The starting design is a 118-residue nanobody (VHH), set against the helices and neighbouring strands of a bacterial DUF1330 domain-containing protein. No binding has been measured: every structure and outcome here comes from computational prediction.

Target, possibly one domain of the full protein: MLTKRLTLIAALYLHAGREAEFAKFETAAAEIMGRYGGTIERRIGVAPGSGENLPYEVHILSFPDERSFQGYRTDPDLEALGDLRALAIRETVLWLGTELPAYGS

Starting nanobody: EVQLQASGGGLVQPGGSLRLSCAASGISVSELSTSWYRQAPGKQREVVATIFDDGSTYYQDSVEGRFTISRDMAKNTVYLQMNSLKPEDTAVYFCNAWRLRSTFSEYWGQGTQVTVSS

Modelled complex:
């Protein structure tokens, strides 16, 4: 039986000059995410734009279900990374999505 | 605008009971999933109980059987009933609510102190 996974789209906005801290946080967070069956399916760097508030990266995430995502969100090791996250990430916008089949296959 | 107001903390003896309230305005609690977190001095904040928008619940092992999370749609309030309180339950308790529809939205109430003193 196919189980529909939860798909999330995250736009990640960084504090200026905090790319190294962001990479450190995301490396640790990705490992924790794996404990709950979560994965970063795509990791997209956003090309810089003049004078605009653009995300630094966009991630396509998946989890088995919402409860797995909530488990990740509340993981004590992730909570322990909260200061590093706050130092690196100014804002996260997160959308619920659905993976769709390719056109014309 | 969405606001959460947490209340009901206090001082109780071990074995006592308290009920915490998280009153929502600007949105129905039926559209939210709500968690109670606690943070003891010098410790990491931890989730103790969750009620999801579909009404299902989750409890941290250390509180299961003693705490009950519920909601009252008429009062637009989520409750945490805390029974058989122990000194290790001493913490500031926070309500957190979220909605995962098209956009993830998250809201926090202010903390309310619970002290279980022997």

Numbering runs sequentially along each chain, not by an antibody scheme. The binder's CDR3 pairs backbone to backbone with the target strand at Leu94 and Leu96, lays Trp98, Leu100 and Phe104 on the surrounding surface, and meets the target's Arg73 with Asn96 and Glu106. CDR2 faces the target's helical Arg67 and Gln70, while the framework rests on its Thr74, Glu79 and Ala80. Each design is made from, and compared with, the best one so far, which I'll call the parent sequence.

## Design 1: arginines in CDR1 and CDR3

For the p.Leu32Arg + p.Thr103Arg variant, we'd expect stronger binding than the starting design's. Binder position 32 has no lasting contact either way. Thr103 only grazes the target's Leu94 and Trp95, whereas Arg103 lies against its Val93, as arginine's long aliphatic stem allows. Trp98 trades a hydrogen bond to target Glu66 for packing, and Leu100 gains target Phe69. The extra packing may help, though neither replacement is tested alone. This becomes the parent sequence.

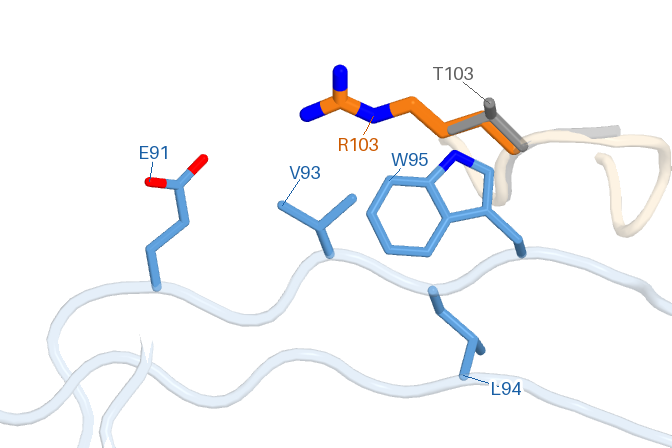
The p.Thr103Arg replacement, old side chain gray and new orange, with target Glu91, Val93, Leu94 and Trp95 in blue. The close-ups each come from a single predicted structure, whose polar contacts are dashed; a bond that most other predictions lack is treated as absent in the text.

## Design 2: the far end of CDR3

The predicted effect of p.Phe104Tyr + p.Ser105Arg on binding is strongly negative. The binder's Phe104 packs against target Phe69, Arg73 and Leu94. Tyrosine keeps the Leu94 contacts and hydrogen-bonds to Arg73, but gives up packing on Phe69 and Arg73. Position 105 stays out of contact. I suspect a hydroxyl suits this largely greasy site poorly.

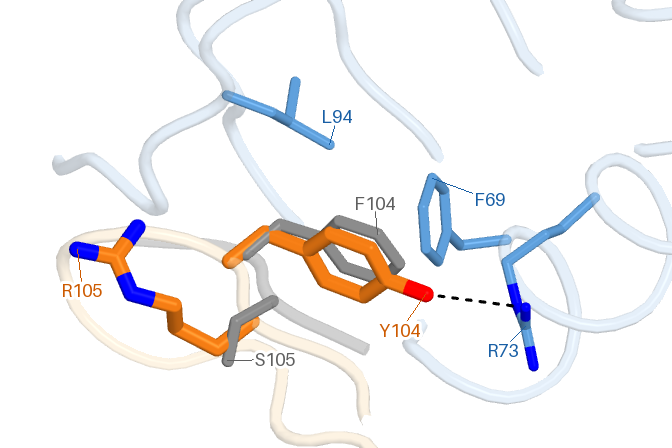
The p.Phe104Tyr + p.Ser105Arg replacements with target Phe69, Arg73 and Leu94.

## Design 3: positions 57 and 96

After p.Thr57Trp + p.Asn96Glu, modelled binding deteriorates sharply. In the parent sequence, Thr57's backbone hydrogen-bonds to target Arg67, and Asn96 to target Arg73. Glutamate might seem a natural partner for arginine, but the variant cannot be placed reliably, so there are no new contacts to interpret.

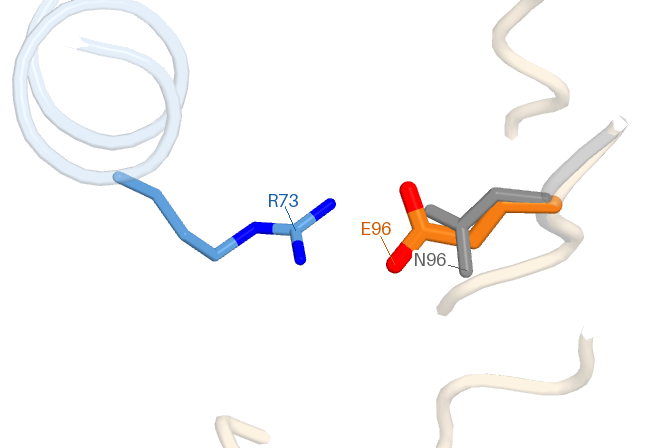
The p.Asn96Glu replacement, laid onto the earlier design's pose, with target Arg73.

## Design 4: either side of the strand pairing

With p.Leu100Phe + p.Arg103Lys, the binder is predicted to bind much less readily. Its Leu100 had nestled among target Leu6, Leu8, Glu66 and Phe69, and its Arg103 against Val93. No trustworthy pose emerges. Although both replacements preserve chemical class, a rigid ring may not fit where branched leucine does.

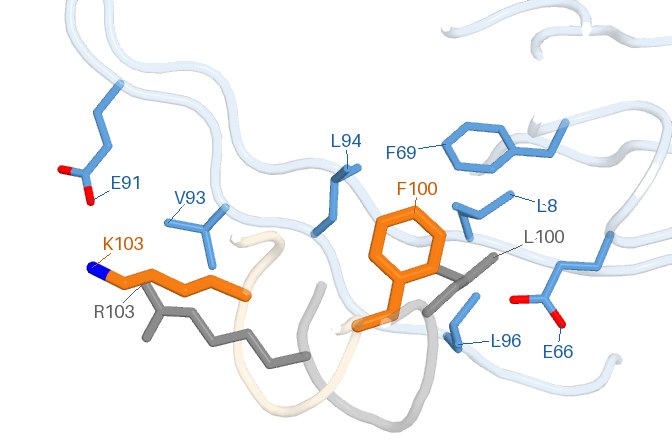
The p.Leu100Phe + p.Arg103Lys replacements with target Leu8, Glu66, Phe69, Val93 and neighbours.

## Design 5: aromatics in CDR3

If I had to sum up the prediction for p.Trp98Tyr + p.Arg101Trp, it'd be "much worse". In the parent sequence, Trp98 covers target Glu66 and Gln70, while Arg101 just brushes Leu96. The variant's placement is uncertain, so I can't separate the smaller ring at 98 from the added bulk at 101.

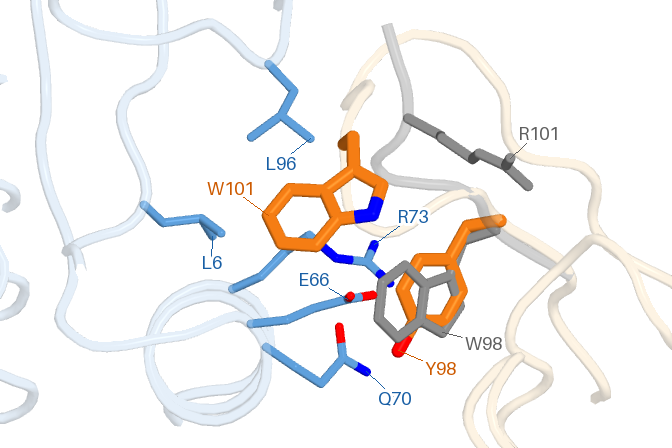
The p.Trp98Tyr + p.Arg101Trp replacements, laid onto the earlier design's pose, with target Leu6, Glu66, Gln70, Arg73 and Leu96.

## Design 6: positions 58 and 103

If p.Tyr58Gln + p.Arg103Val is made, the binder is expected to bind far worse. Its Tyr58 had only skimmed target Arg67, while Arg103 lay on target Val93. Valine generally suits strands but lacks arginine's reach; without a dependable pose, that explanation is only a guess.

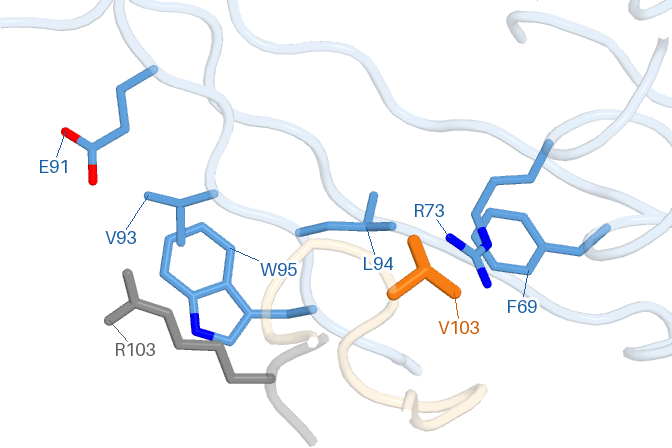
The p.Arg103Val replacement, laid onto the earlier design's pose, with target Glu91, Val93, Leu94, Trp95 and neighbours.

## Design 7: positions 58 and 98

For p.Tyr58Lys + p.Trp98Phe, we'd expect weaker binding than the parent sequence's. Lys58 loses tyrosine's faint contact with target Arg67, and the binder's Thr57 loses its backbone bond there. Phe98 packs on target Gln70 and Arg73 but leaves Glu66, while Arg103 picks up target Trp95. Either a positive charge near Arg67 or the smaller ring could be the cost.

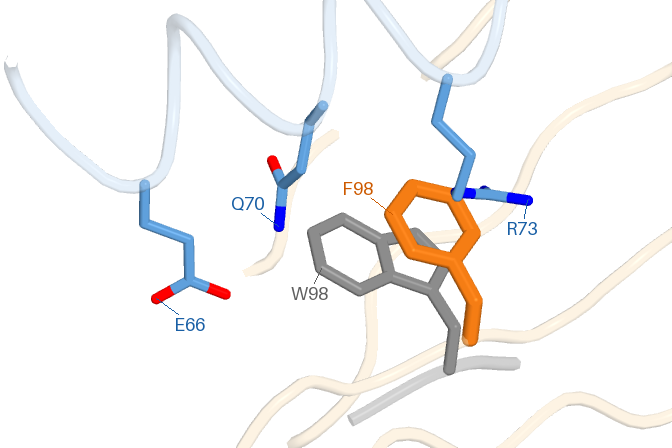
The p.Trp98Phe replacement with target Glu66, Gln70 and Arg73.

## Design 8: an acid and a glycine

The computed effect of p.Tyr58Glu + p.Ser102Gly on binding is positive. Where the binder's Tyr58 hardly met target Arg67, Glu58 packs against it and forms a salt bridge. Gly102 keeps serine's backbone bond to target Leu96, which needs no side chain. Arg103 gains target Trp95, and Thr57 loses its bond to Arg67. Charge pairing is the plausible benefit, though glycine may contribute. Both replacements join the parent sequence.

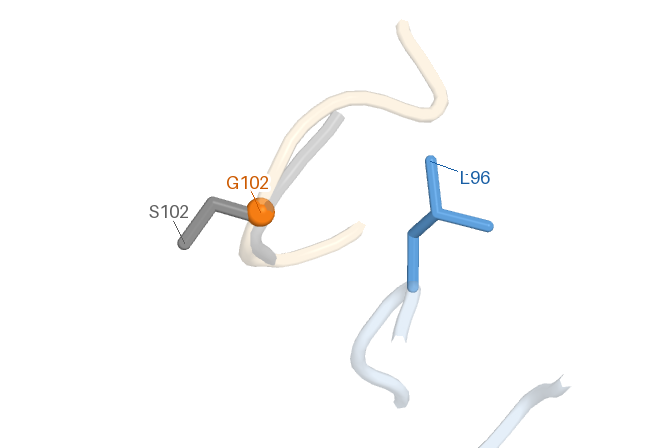
The p.Ser102Gly replacement with target Leu96.

## Design 9: neighbours in CDR3

Predicted binding deteriorates after p.Trp98Phe + p.Arg99Val. The binder's Trp98 now spans target Glu66, Gln70 and Arg73, and phenylalanine again misses Glu66. Position 99 has no stable contact before or after. A new salt bridge from Arg103 to target Glu91 does not rescue the design. Tryptophan's broader face seems useful, though Arg99 could matter indirectly.

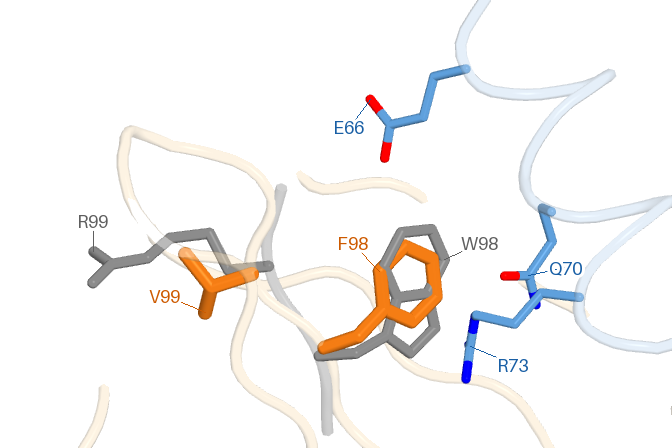
The p.Trp98Phe + p.Arg99Val replacements with target Glu66, Gln70 and Arg73.

## Design 10: facing target Gln70

Carrying p.Ser35Phe + p.Phe52Leu, the binder is predicted to bind far less readily. In the parent sequence, Ser35 in CDR1 hydrogen-bonds to target Gln70, and Phe52 in CDR2 lies across Arg67 and Gln70. The replacements remove a hydroxyl and a flat packing face, and Phe35 may crowd the helix, but no reliable pose exists to check.

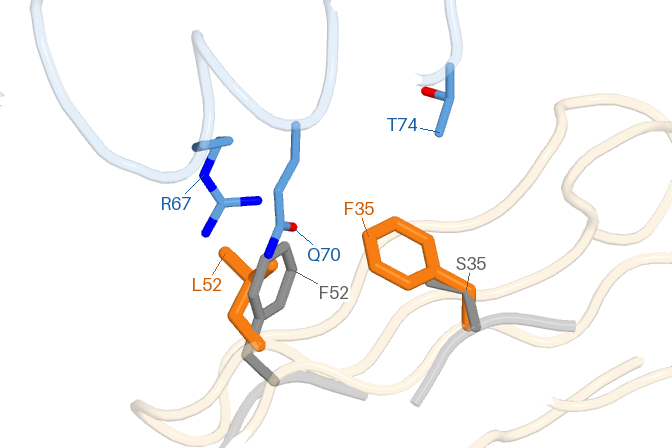
The p.Phe52Leu + p.Ser35Phe replacements with target Arg67, Gln70 and Thr74.

## Design 11: two tyrosines

In a word, the prediction for p.Phe52Tyr + p.Asn96Tyr is "worse". Tyr52 retains only a glancing touch on target Arg67. Tyr96 abandons asparagine's bond to target Arg73, instead bonding to Gln70 and packing on Thr74. The binder's Tyr37 and Gln44 gain contacts, while Val47 and Ser56 lose theirs. The helical interface appears to rearrange, with gains that don't repay the losses.

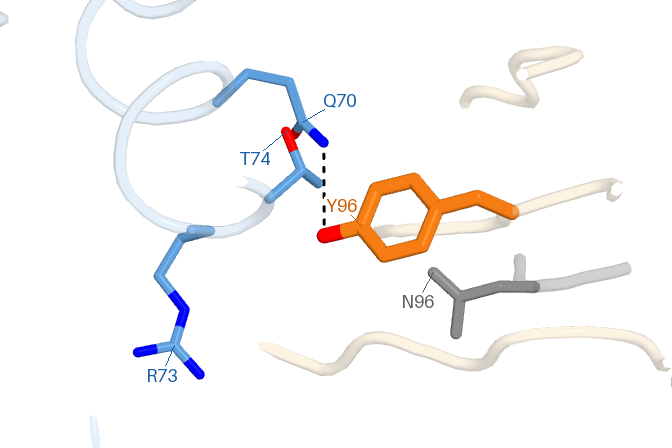
The p.Asn96Tyr replacement with target Gln70, Arg73 and Thr74.

## Design 12: within CDR2

If p.Phe52Asn + p.Thr57Tyr is made, the binder should, by prediction, bind worse. Asn52 offers a hydrogen bond to target Gln70 in place of phenylalanine's packing on Arg67 and Gln70, and Tyr57 loses threonine's slight touch on Arg67. The binder's Ser35, Tyr37 and Trp98 also shed contacts. Even these polar target residues seem to prefer a nonpolar ring against their stems.

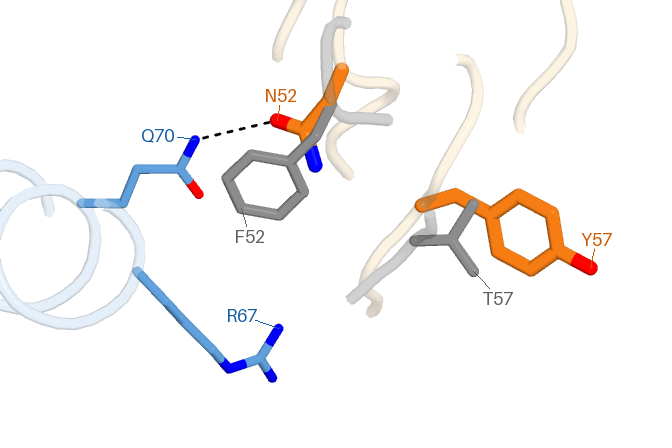
The p.Phe52Asn + p.Thr57Tyr replacements with target Arg67 and Gln70.

## Design 13: positions 50 and 96

For p.Thr50Asp + p.Asn96Ile, we'd expect much weaker binding than the parent sequence's. The binder's Thr50 had lightly touched target Gln70, and Asn96 had bonded to Arg73; neither new residue holds a contact. Isoleucine's side chain cannot hydrogen-bond, and an unpartnered aspartate near an interface may be costly to desolvate.

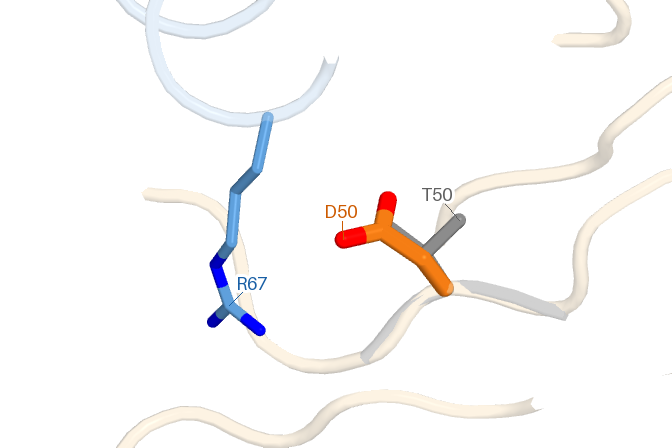
The p.Thr50Asp replacement, with the old binder laid onto the new pose, and target Arg67.

## Design 14: revisiting 58 and 103

The modelled effect of p.Glu58Tyr + p.Arg103Ile on binding is negative. Restoring the binder's tyrosine removes both the packing and the salt bridge with target Arg67. Ile103 keeps target Trp95 but loses Val93. That fits a preference for an acid at 58 and arginine at 103, without apportioning the loss.

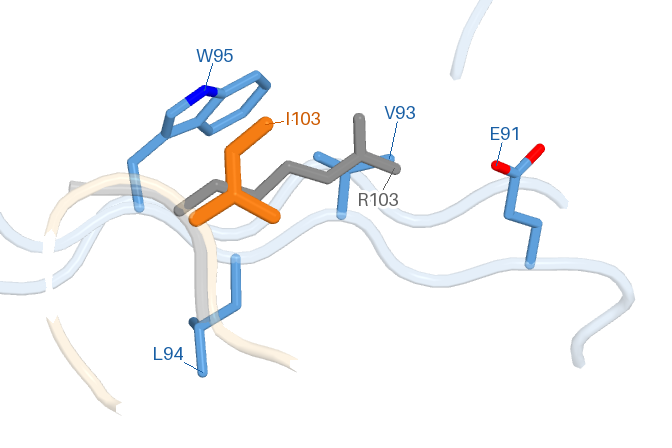
The p.Arg103Ile replacement with target Glu91, Val93, Leu94 and Trp95.

## Design 15: the hydrophobic pair in CDR3

After p.Leu100Trp + p.Phe104Gln, computed binding deteriorates. Trp100 keeps leucine's contacts with target Leu8, Phe69 and Leu96, adding Leu94 and a hydrogen bond to Glu66. Gln104, however, loses all of phenylalanine's contacts, including the backbone bond to Leu94, and the binder's Gly102 lets go of Leu96. The strand pairing comes undone, which probably outweighs the new packing.

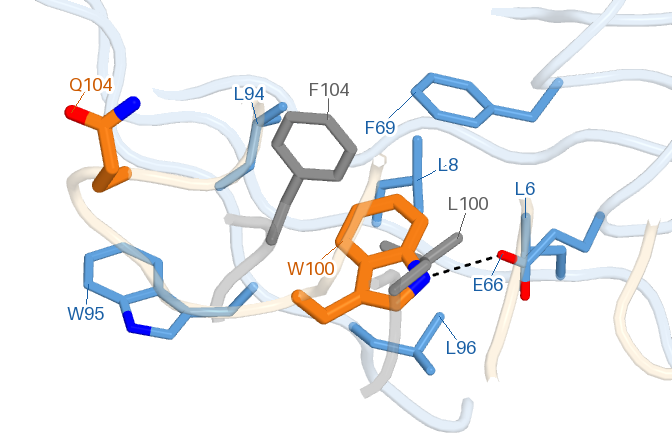
The p.Leu100Trp + p.Phe104Gln replacements with target Leu8, Glu66, Phe69, Leu94, Leu96 and neighbours.

## Design 16: two shorter side chains

With p.Glu58Asp + p.Arg101Ala, the binder is predicted to bind more readily. Asp58 keeps glutamate's packing and salt bridge with target Arg67. Ala101 gives up the salt bridge that Arg101 makes to target Glu66 in this parent sequence, and merely grazes Leu96. The contacts don't explain the gain, though shorter side chains may have less flexibility to lose on binding. Both replacements are carried forward.

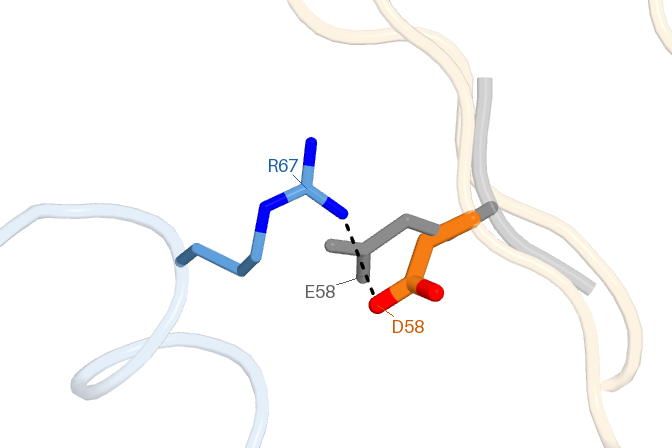
The p.Glu58Asp replacement with target Arg67.

## Design 17: positions 98 and 100

Summed up briefly, the prediction for p.Trp98Phe + p.Leu100Tyr is "far worse". Phe98 holds only target Gln70, losing Glu66 and Arg73. Tyr100 keeps target Phe69 and Leu96 but leaves Leu8 for the helix, packing on Glu66 and Gln70 and hydrogen-bonding to Gln70 and Arg73. The binder's Phe104 also loses Phe69. New polar bonds seem a poor exchange for the original hydrophobic fit.

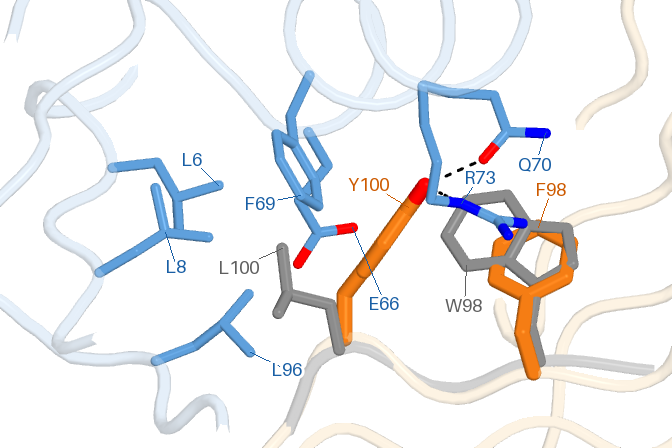
The p.Leu100Tyr + p.Trp98Phe replacements with target Leu8, Glu66, Phe69, Gln70, Arg73, Leu96 and neighbouring Leu6.

## Design 18: positions 100 and 106

If p.Leu100Tyr + p.Glu106Asp is made, the binder is expected to bind much worse. The parent sequence has Leu100 against target Leu8, Phe69 and Leu96, and Glu106 salt-bridged to Arg73. The variant finds no convincing pose. Tyrosine may fit badly, or aspartate may fall short of Arg73.

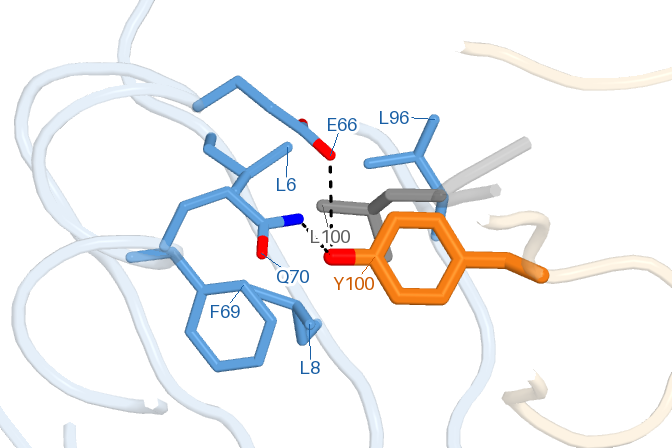
The p.Leu100Tyr replacement with target Leu6, Leu8, Glu66, Phe69, Gln70 and Leu96.

## What this target wants

The best overall is design 16, with a confidently modelled interface and far better predicted binding than the start. It carries p.Leu32Arg + p.Tyr58Asp + p.Arg101Ala + p.Ser102Gly + p.Thr103Arg.

Final sequence: EVQLQASGGGLVQPGGSLRLSCAASGISVSERSTSWYRQAPGKQREVVATIFDDGSTDYQDSVEGRFTISRDMAKNTVYLQMNSLKPEDTAVYFCNAWRLAGRFSEYWGQGTQVTVSS

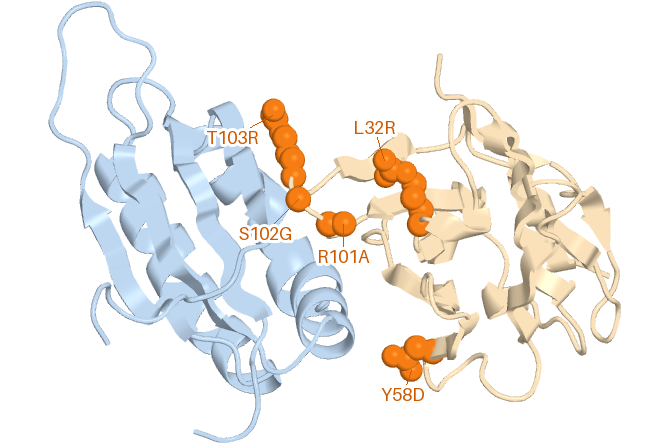
The final complex, target pale blue and binder pale orange, with side chains that differ from the start as orange spheres.

Since replacements always come in pairs, each preference is an inference. The predictions favor a CDR3 that pairs with the target's Leu96 and Leu94 through the backbone at 102 and 104, with Leu100 and Phe104 filling the hydrophobic patch around target Phe69, and Arg103 lying over target Val93 and Trp95. Small residues suffice at 101 and 102.

Along the target's helix, they favor the flat faces of Trp98 and Phe52, with well-placed polar partners around them: an acid at 58 for Arg67, Asn96 and Glu106 for Arg73, and Ser35 and Thr50 for Gln70. The unchanged framework covers the target from Thr74 to Ala80.

They disfavor aromatics at 100, smaller rings at 98, polar groups at 52 or 104, and trading established packing or strand pairing for an extra hydrogen bond.